# Shaping a nanobody against a Listeria OB-fold protein

The target is an OB-fold domain-containing protein from Listeria, possibly just one domain of it. Its site is a largely helical, hydrophobic surface bordered by charged side chains, strands and loops.

Target sequence: MNLFLDGGAFSLYEYIKGTVTDISPEYIVIETGHIGYQIITGNPFSFSSLEGKETKVYLYQHVREDNISLFGFQTSEERYLFKKIAWRVWNWTEKCIGDYCCG

Starting nanobody: QVQLQESGGGLVQAGGSLRLSCAASGSVSKFYGMGWYRQAPGKQRELVAHSLMGMPTNYADSVKGRFTISRDNAKNTVYLQMNSLKPEDTAVYYCNAIGVDDYGDILDYWGQGTQVTVSS

Here is the predicted structure of the unmutated complex.
Amino acid sequence: MNLFLDGGAFSLYEYIKGTVTDISPEYIVIETGHIGYQIITGNPFSFSSLEGKETKVYLYQHVREDNISLFGFQTSEERYLFKKIAWRVWNWTEKCIGDYCCG
Amino acid sequence: QVQLQESGGGLVQAGGSLRLSCAASGSVSKFYGMGWYRQAPGKQRELVAHSLMGMPTNYADSVKGRFTISRDNAKNTVYLQMNSLKPEDTAVYYCNAIGVDDYGDILDYWGQGTQVTVSS
């Protein structure tokens, strides 16, 4: 498989398991294998009781020209919902705009 | 019934600023996303910025560094702070809100739009 010909398709991360080493207003850091991964979450402070402890977080990797972001979720159900909503928003189609629209 | 009401549009000189607001009302108590699209005359509606599940997740490349989205979940309100405005930002700006029904299907809600005109 030639990743360069697929327009930059990347391997998907299912989850990360490691130690919560930092909690900030928009993200947490999970360290595994001597690497700290910045993981964007809607509720970073819910991880306060887990700081210093091994934690498993489900991931969604979002790739843009100038950035790669990891979005993190405590359950696979939350990730699934996020993916559905993000896909709808990021891939909004012109068809609803061109008519009396979808209503 | 859900209703979205935009405000804050108007005429502004290039380099100026505007702050758009969109308040949601009606029977849906929770939105998983709120954000802004825009449509210039003769062009397709495009995503400007969106806030998904409490995260500001997407800005159009043309507005990065100039526009900031924020959200007040208690008021079901989303804001767009637009700085360093350019004539090419002239468009009707539409508020969008994303709900999910009991079957897991995505529900889109749209406002009527507010005109932003940037003069050179």

Every structure and binding verdict here is a prediction, untested by experiment. Numbering is sequential along each chain, and residues belong to the binder unless identified as the target's. Each candidate modifies the incumbent, the best design so far.

## Ile98Phe/Asp108His

In CDR3, Ile98 touches target Ile85 and Val89, and Asp108 forms a salt bridge with target Arg88. What happens when both become rings?

The candidate comes out behind in the prediction, with no reliable pose. Crowding or the lost charge could be responsible.

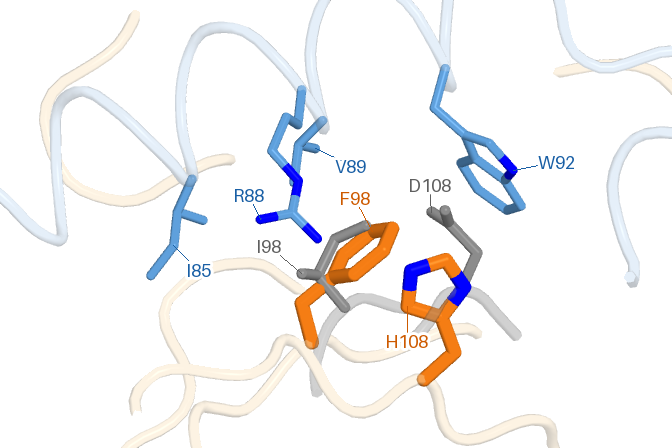
Ile98Phe/Asp108His near target Ile85 and Arg88, with old side chains gray, new ones orange and target residues blue. Here and below, any dashes link polar atoms that lie close in one sampled model; only those that persist from model to model count as bonds in the text.

## Asp108Glu

Does the acid paired with target Arg88 benefit from being one carbon longer?

The replacement is predicted to bind more tightly and is kept. Glu108 preserves the salt bridge, perhaps with better geometry, although the contacts of Arg45 with target Glu94 and Ile106 with target Ile85 lapse.

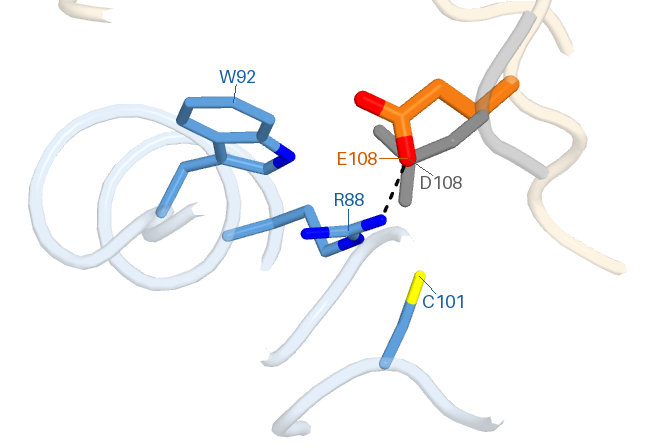
Asp108Glu beside target Arg88 and Trp92.

## Leu52His/Asn58Leu/Tyr59Arg

In CDR2, Leu52 rests on target Phe82, Ala86, Val89 and Trp90. Asn58 touches that tryptophan and hydrogen-bonds to target Arg64, while Tyr59 has no steady partner. How does replacing all three fare?

Predicted binding weakens, and no dependable pose emerges. Polar histidine may suit the hydrophobic patch poorly, and leucine cannot supply asparagine's side-chain hydrogen bond.

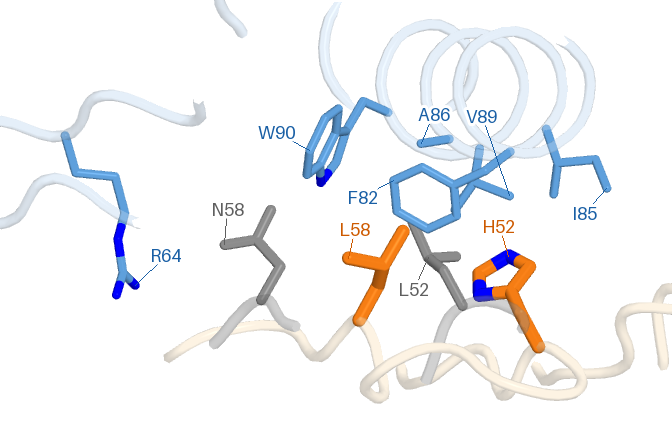
Leu52His/Asn58Leu with target Arg64, Phe82 and Trp90.

## Ile98Leu

Ile98 now leans on target Ile85. Does moving its branch point matter?

The replacement is expected to hurt and is dropped. Leu98 touches the same residue, so the contacts do not explain why.

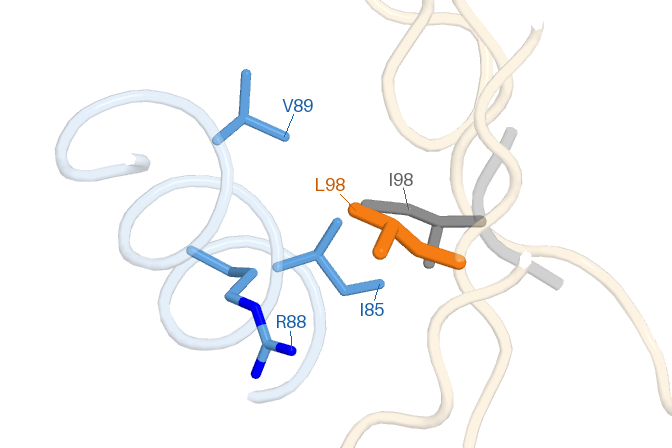
Ile98Leu near target Ile85, Arg88 and Val89.

## Pro56Leu/Asn58Glu/Gly104Tyr

Pro56 touches target Glu26, Asn58 meets target Arg64 and Trp90, and CDR3's Gly104 has no stable contact. What do larger residues bring?

The prediction is about level, so the incumbent stays. Leu56 reaches target Phe71, Phe82 and Trp90, Glu58 pairs with target Arg64 and hydrogen-bonds to target Trp90, and the Tyr104 backbone bonds to target Lys84. Leu52 loses target Phe82 and Trp90, possibly offsetting these gains.

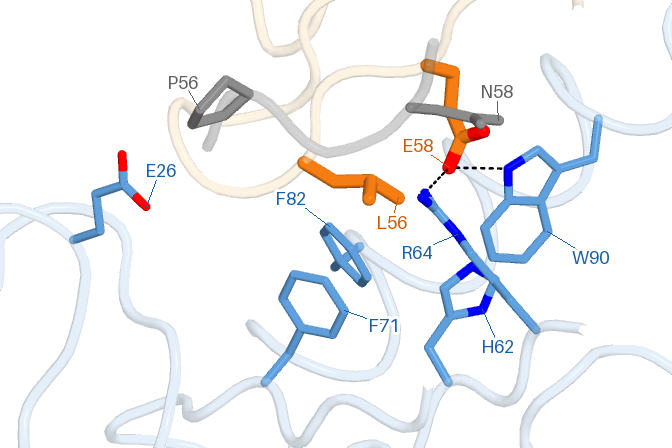
Pro56Leu/Asn58Glu among target Glu26, Arg64, Phe71 and Trp90.

## Met53Asn/Met55Gly/Pro56Asp/Glu108Tyr

Both CDR2 methionines touch target Phe82, and Met55 also spans target Ile40, Thr41, Gly42, Phe71 and Phe73. Pro56 meets target Glu26, and Glu108 target Arg88. What follows from replacing them together?

This candidate is predicted to bind more weakly, in a different pose. Gly55 has no steady contact, the Asn53 backbone bonds to target Arg88, Asp56 pairs with target Lys84, and Tyr108 lies against target Gly42 and Phe82. Removing the methionines may have released an anchor.

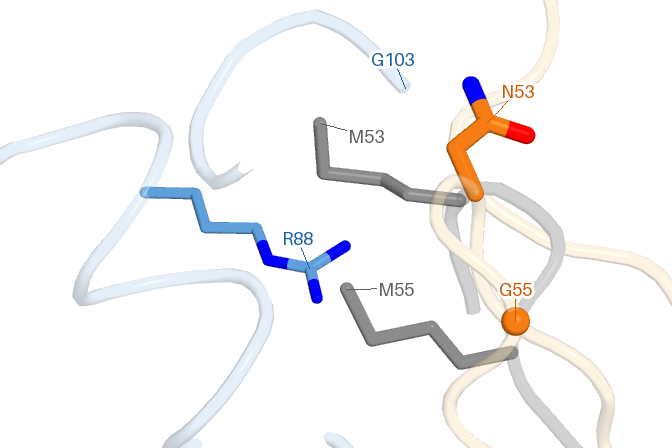
Met55Gly/Met53Asn near target Arg88 and Gly103, with the old binder laid onto the new pose.

## Leu52Ile/Pro56Leu/Asn58Glu

Leu52 sits on the patch around target Phe82, Pro56 by target Glu26, and Asn58 by target Arg64 and Trp90. What if Leu56 and Glu58 arrive alongside Ile52?

The trio comes out ahead in the prediction and becomes the incumbent. Leu56 and Glu58 repeat their earlier contacts, while Ile52 keeps target Phe82 and trades target Trp90 for Ile85, which the binder's Ile106 also regains. Fuller hydrophobic coverage may explain the shared gain.

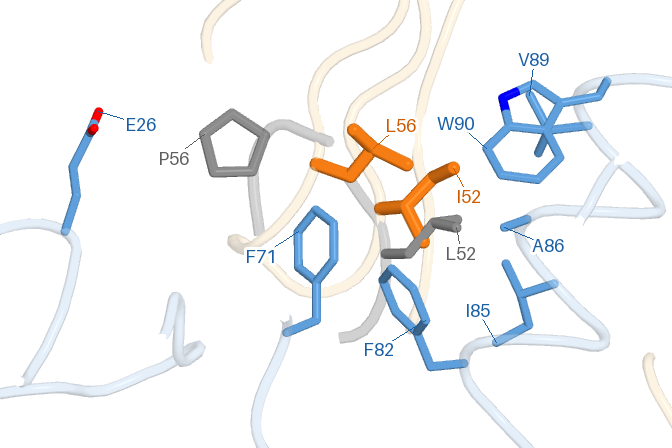
Leu52Ile/Pro56Leu with target Phe71, Phe82, Ile85 and Trp90.

## Glu58Trp/Val100Tyr

Glu58 bonds with target Arg64 and Trp90, and CDR3's Val100 touches target Leu81. Would aromatics serve better?

The pair is expected to hurt. Trp58 contacts target Phe4, Ala86, Val89 and Trp90 but gives up the polar bonds, a plausible cost. Tyr100 keeps target Leu81, while Tyr32 loses it.

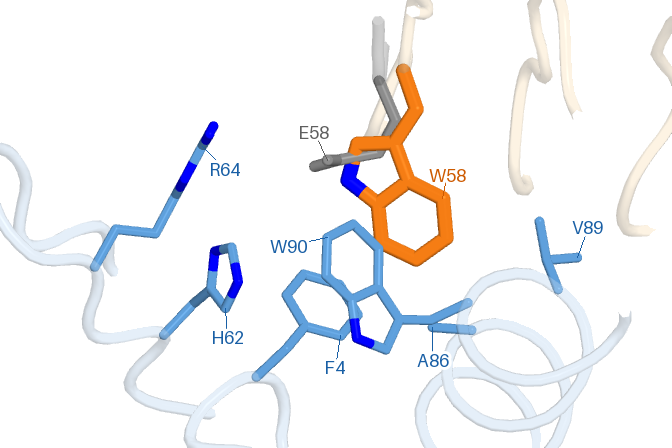
Glu58Trp among target Phe4, Arg64 and Trp90.

## Ile98Leu/Gly104Tyr

Ile98 touches target Ile85, and the Gly104 backbone now bonds to target Lys84. How do two familiar replacements behave together?

Predicted binding tightens, and both are carried forward. Leu98 adds target Arg88, Tyr104 adds target Tyr80, and Asp105 gains a salt bridge with target Lys84. Since Ile98Leu alone was unfavorable earlier, the surrounding residues probably matter.

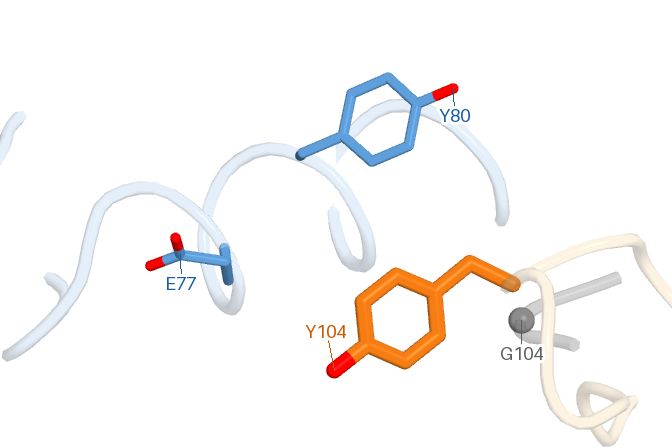
Gly104Tyr beside target Glu77 and Tyr80.

## Ile52Pro/Ile106Arg

Ile52 covers target Phe82, Ile85, Ala86 and Val89, while CDR3's Ile106 lies against target Lys84 and Ile85. What do proline and arginine do here?

The candidate falls far behind in the prediction. Pro52 retains only target Ala86. Arg106 bonds to the backbone of target Cys102 but sits close to target Arg88, suggesting charge repulsion on top of lost packing.

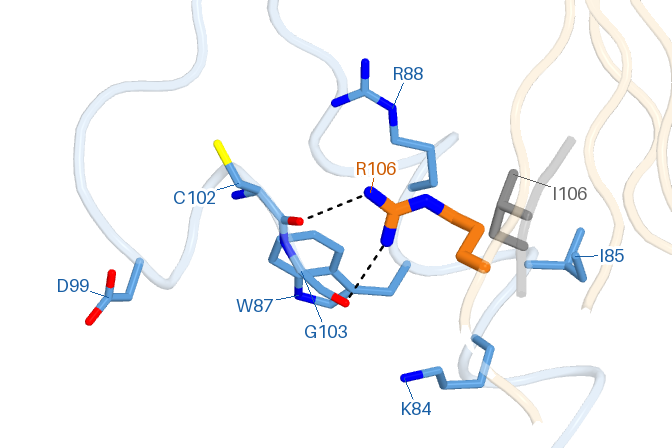
Ile106Arg near target Lys84, Ile85, Arg88 and Cys102.

## Ser29Phe/Tyr32Leu/Ile52Leu

In CDR1, Ser29 has no steady partner and Tyr32 touches target Leu81 and Ile85. What if they change along with Ile52, on the patch around target Phe82?

Weaker binding is predicted. Phe29 finds no partner, Leu32 loses target Leu81, and Leu52 holds only target Ala86 and Val89. Thinner coverage of the helix is the likely cost.

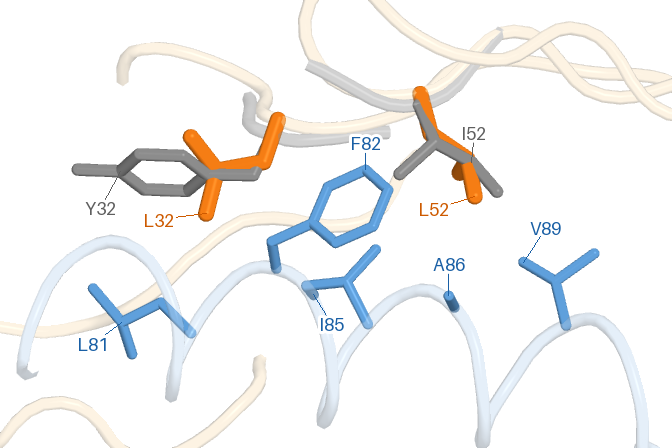
Ile52Leu/Tyr32Leu with target Leu81, Phe82 and Ile85.

## Ile52Phe/Ile106Leu

Both isoleucines touch target Ile85 and its neighbors. Can other hydrophobic shapes take their places?

The design is predicted to bind far more weakly. Phe52 adds target Trp90, but Met55 loses target Ile40 and Leu56 loses target Phe82, perhaps because the ring displaces them. Leu106 also leaves target Lys84 and Ile85 for target Arg88.

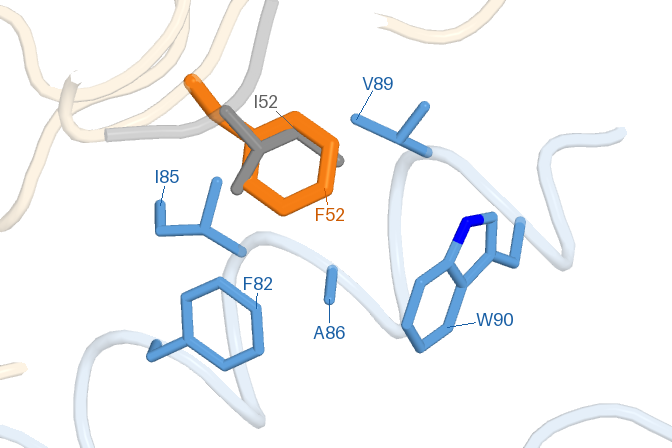
Ile52Phe among target Phe82, Ile85 and Trp90.

## Met55Tyr/Asp105Arg

Met55 nestles among target Ile40, Phe71, Phe73 and their neighbors, and Asp105 pairs with target Lys84. How do a ring and a reversed charge fare?

They come out behind in the prediction. Tyr55 hydrogen-bonds to target Glu78 but loses target Ile40 and Phe71, and Arg105 has no lasting contact. Either loss could outweigh the new bond.

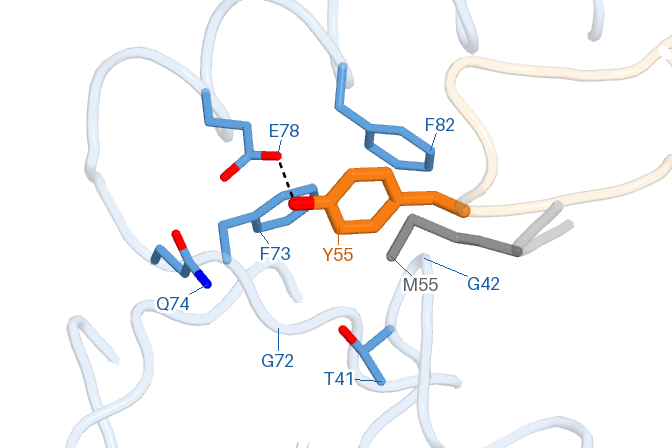
Met55Tyr near target Phe73, Glu78 and Phe82.

## Phe31Ile/Tyr32Leu/Gly33Asn/Ile52Leu

Phe31 has no steady partner, Tyr32 touches target Leu81 and Ile85, Gly33 grazes the latter, and Ile52 covers the adjoining patch. What happens with this combination?

It is predicted to bind more tightly and becomes the incumbent. Ile31 stays free, Leu32 keeps tyrosine's partners, Asn33 settles against target Ile85, and Leu52 holds target Phe82, Ile85 and Ala86, though the Asp105 salt bridge disappears. Both leucines appeared in a losing candidate, so the new CDR1 neighbors may improve their fit.

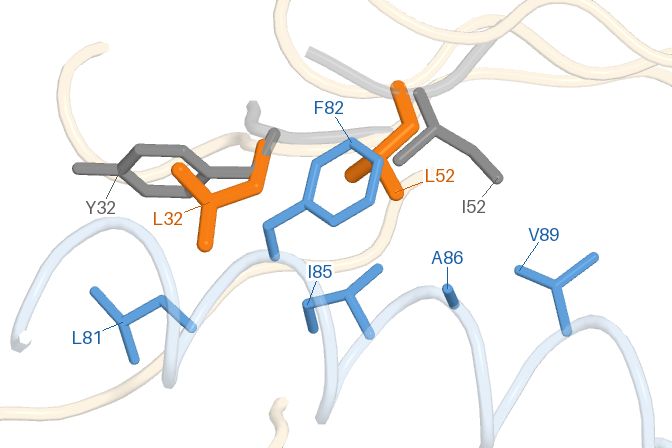
Ile52Leu/Tyr32Leu beside target Leu81, Phe82, Ile85 and Ala86.

## Leu32Ile/Leu52Tyr/Glu58Asp/Tyr104Met

The leucines flank target Ile85, Glu58 bonds to target Trp90, and Tyr104 lies against target Glu77, Tyr80 and Leu81. What does reshaping them all achieve?

Predicted binding is far weaker, with no trustworthy pose to explain it. Bulk at 52 or shorter reach at 58 might contribute.

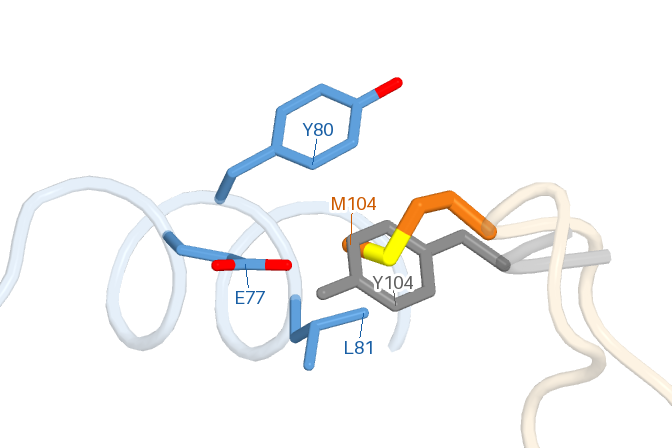
Tyr104Met with target Glu77, Tyr80 and Leu81.

## Glu58Gln

Glu58 touches and hydrogen-bonds to target Trp90. Is its neutral counterpart equivalent?

The replacement is expected to hurt. Gln58 only brushes the ring, and framework Gln39 loses a bond to target Glu94. A carboxylate probably accepts tryptophan's hydrogen bond better than an amide does.

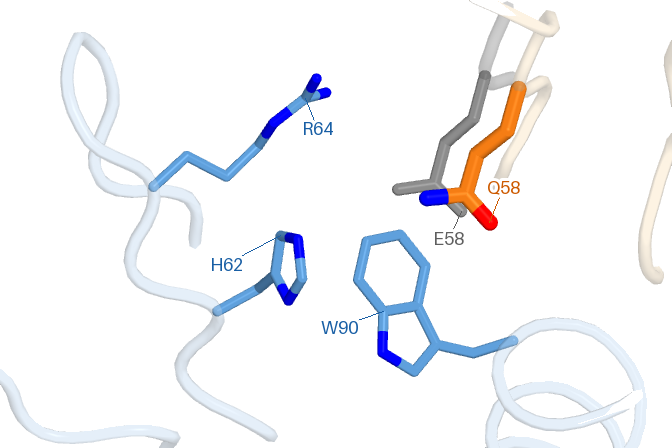
Glu58Gln near target His62, Arg64 and Trp90.

## Tyr104Gly

Tyr104 hydrogen-bonds to target Glu77 and touches target Tyr80 and Leu81. What does removing its side chain do?

The prediction hardly moves, and the incumbent keeps its tyrosine. Gly104 preserves the backbone bond to target Lys84, suggesting that the ring's contacts add little here.

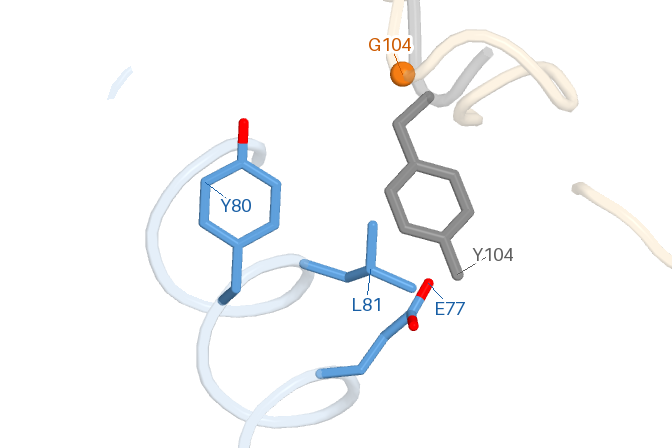
Tyr104Gly beside target Glu77, Tyr80 and Leu81.

## Leu52Ala/Leu56Ile/Glu58Asp/Ile106Ser

Leu52 and Leu56 share target Phe82, Glu58 holds target Trp90, and Ile106 spans target Lys84, Ile85 and Arg88. How do mostly smaller residues fare?

They land far behind in the prediction, without a credible pose. Lost hydrophobic bulk is a reasonable guess, but no single replacement can be blamed.

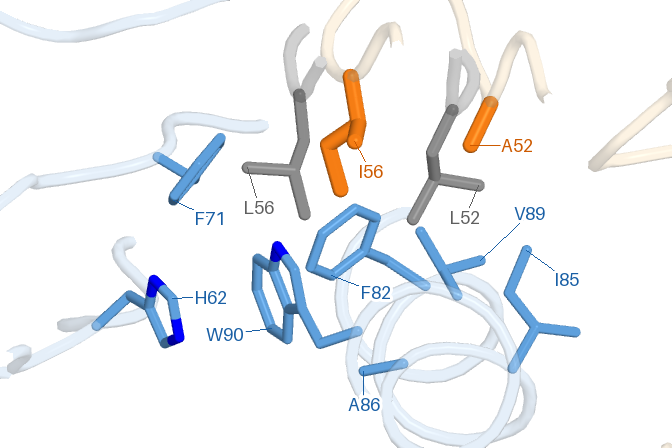
Leu56Ile/Leu52Ala among target Phe71, Phe82 and Ile85.

## Leu32Met/Leu56Asp/Tyr104Phe/Glu108Gln

Leu32 touches target Leu81 and Ile85, and Leu56 target Phe71 and Phe82. Tyr104 bonds to target Glu77, and Glu108 to target Arg88 and Trp92. What does redistributing charge and polarity do?

Much weaker binding is predicted. Met32 keeps leucine's partners, and Phe104 loses the hydroxyl's bond. Asp56 bonds with target Arg64 and Trp90 but leaves target Phe82, while Gln108 merely rests against target Trp92. Charge in an aromatic patch and the lost salt bridge are plausible causes.

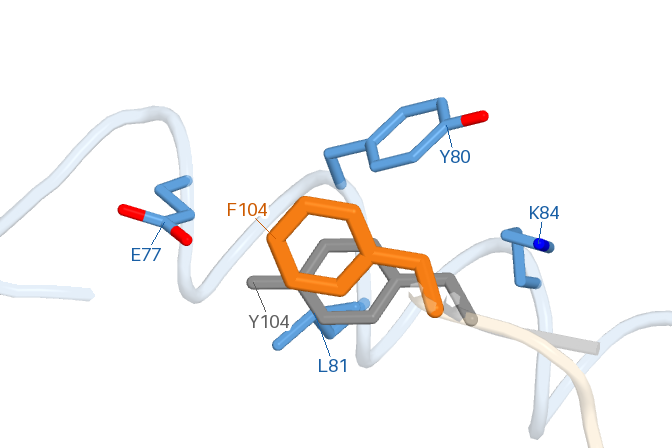
Tyr104Phe with target Glu77, Tyr80, Leu81 and Lys84.

## What this target wants from a binder

The best design carries Phe31Ile/Tyr32Leu/Gly33Asn/Pro56Leu/Asn58Glu/Ile98Leu/Gly104Tyr/Asp108Glu and is predicted to bind far more tightly than the start, with a confidently modelled interface.

Final nanobody: QVQLQESGGGLVQAGGSLRLSCAASGSVSKILNMGWYRQAPGKQRELVAHSLMGMLTEYADSVKGRFTISRDNAKNTVYLQMNSLKPEDTAVYYCNALGVDDYYDILEYWGQGTQVTVSS

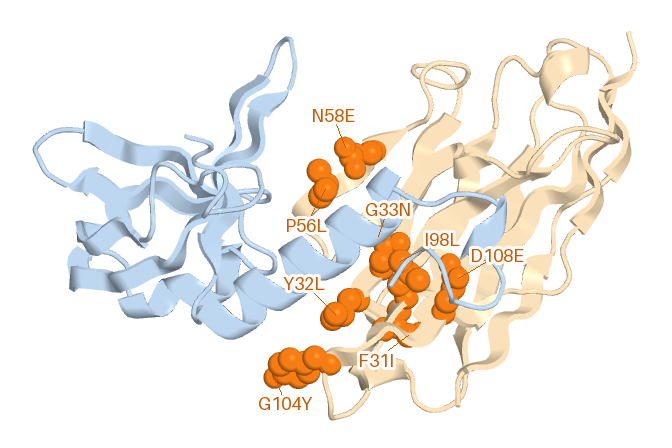
The final complex, with the target pale blue, the binder pale orange and side chains that differ from the start as orange spheres.

The predictions favor aliphatic side chains over the target's hydrophobic center: leucine or isoleucine at 52, depending on context, with Met55 and Leu56 around target Phe71 and Phe82. Positions 32, 33, 98 and 106 surround target Ile85, while framework Tyr37, Arg45 and Trp110 meet target Trp92.

At the edges they favor glutamate, at 58 facing target Trp90 and at 108 facing target Arg88, each supported by a single replacement. Position 104 accepts glycine or tyrosine, both bonding to target Lys84 through the backbone.

The warnings come from combined replacements and are less certain. The predictions disfavor rings or very small residues at 52, giving up Met55 or Ile106, an acid at 56, losing the acid at 108, and positive charge near target Lys84 and Arg88.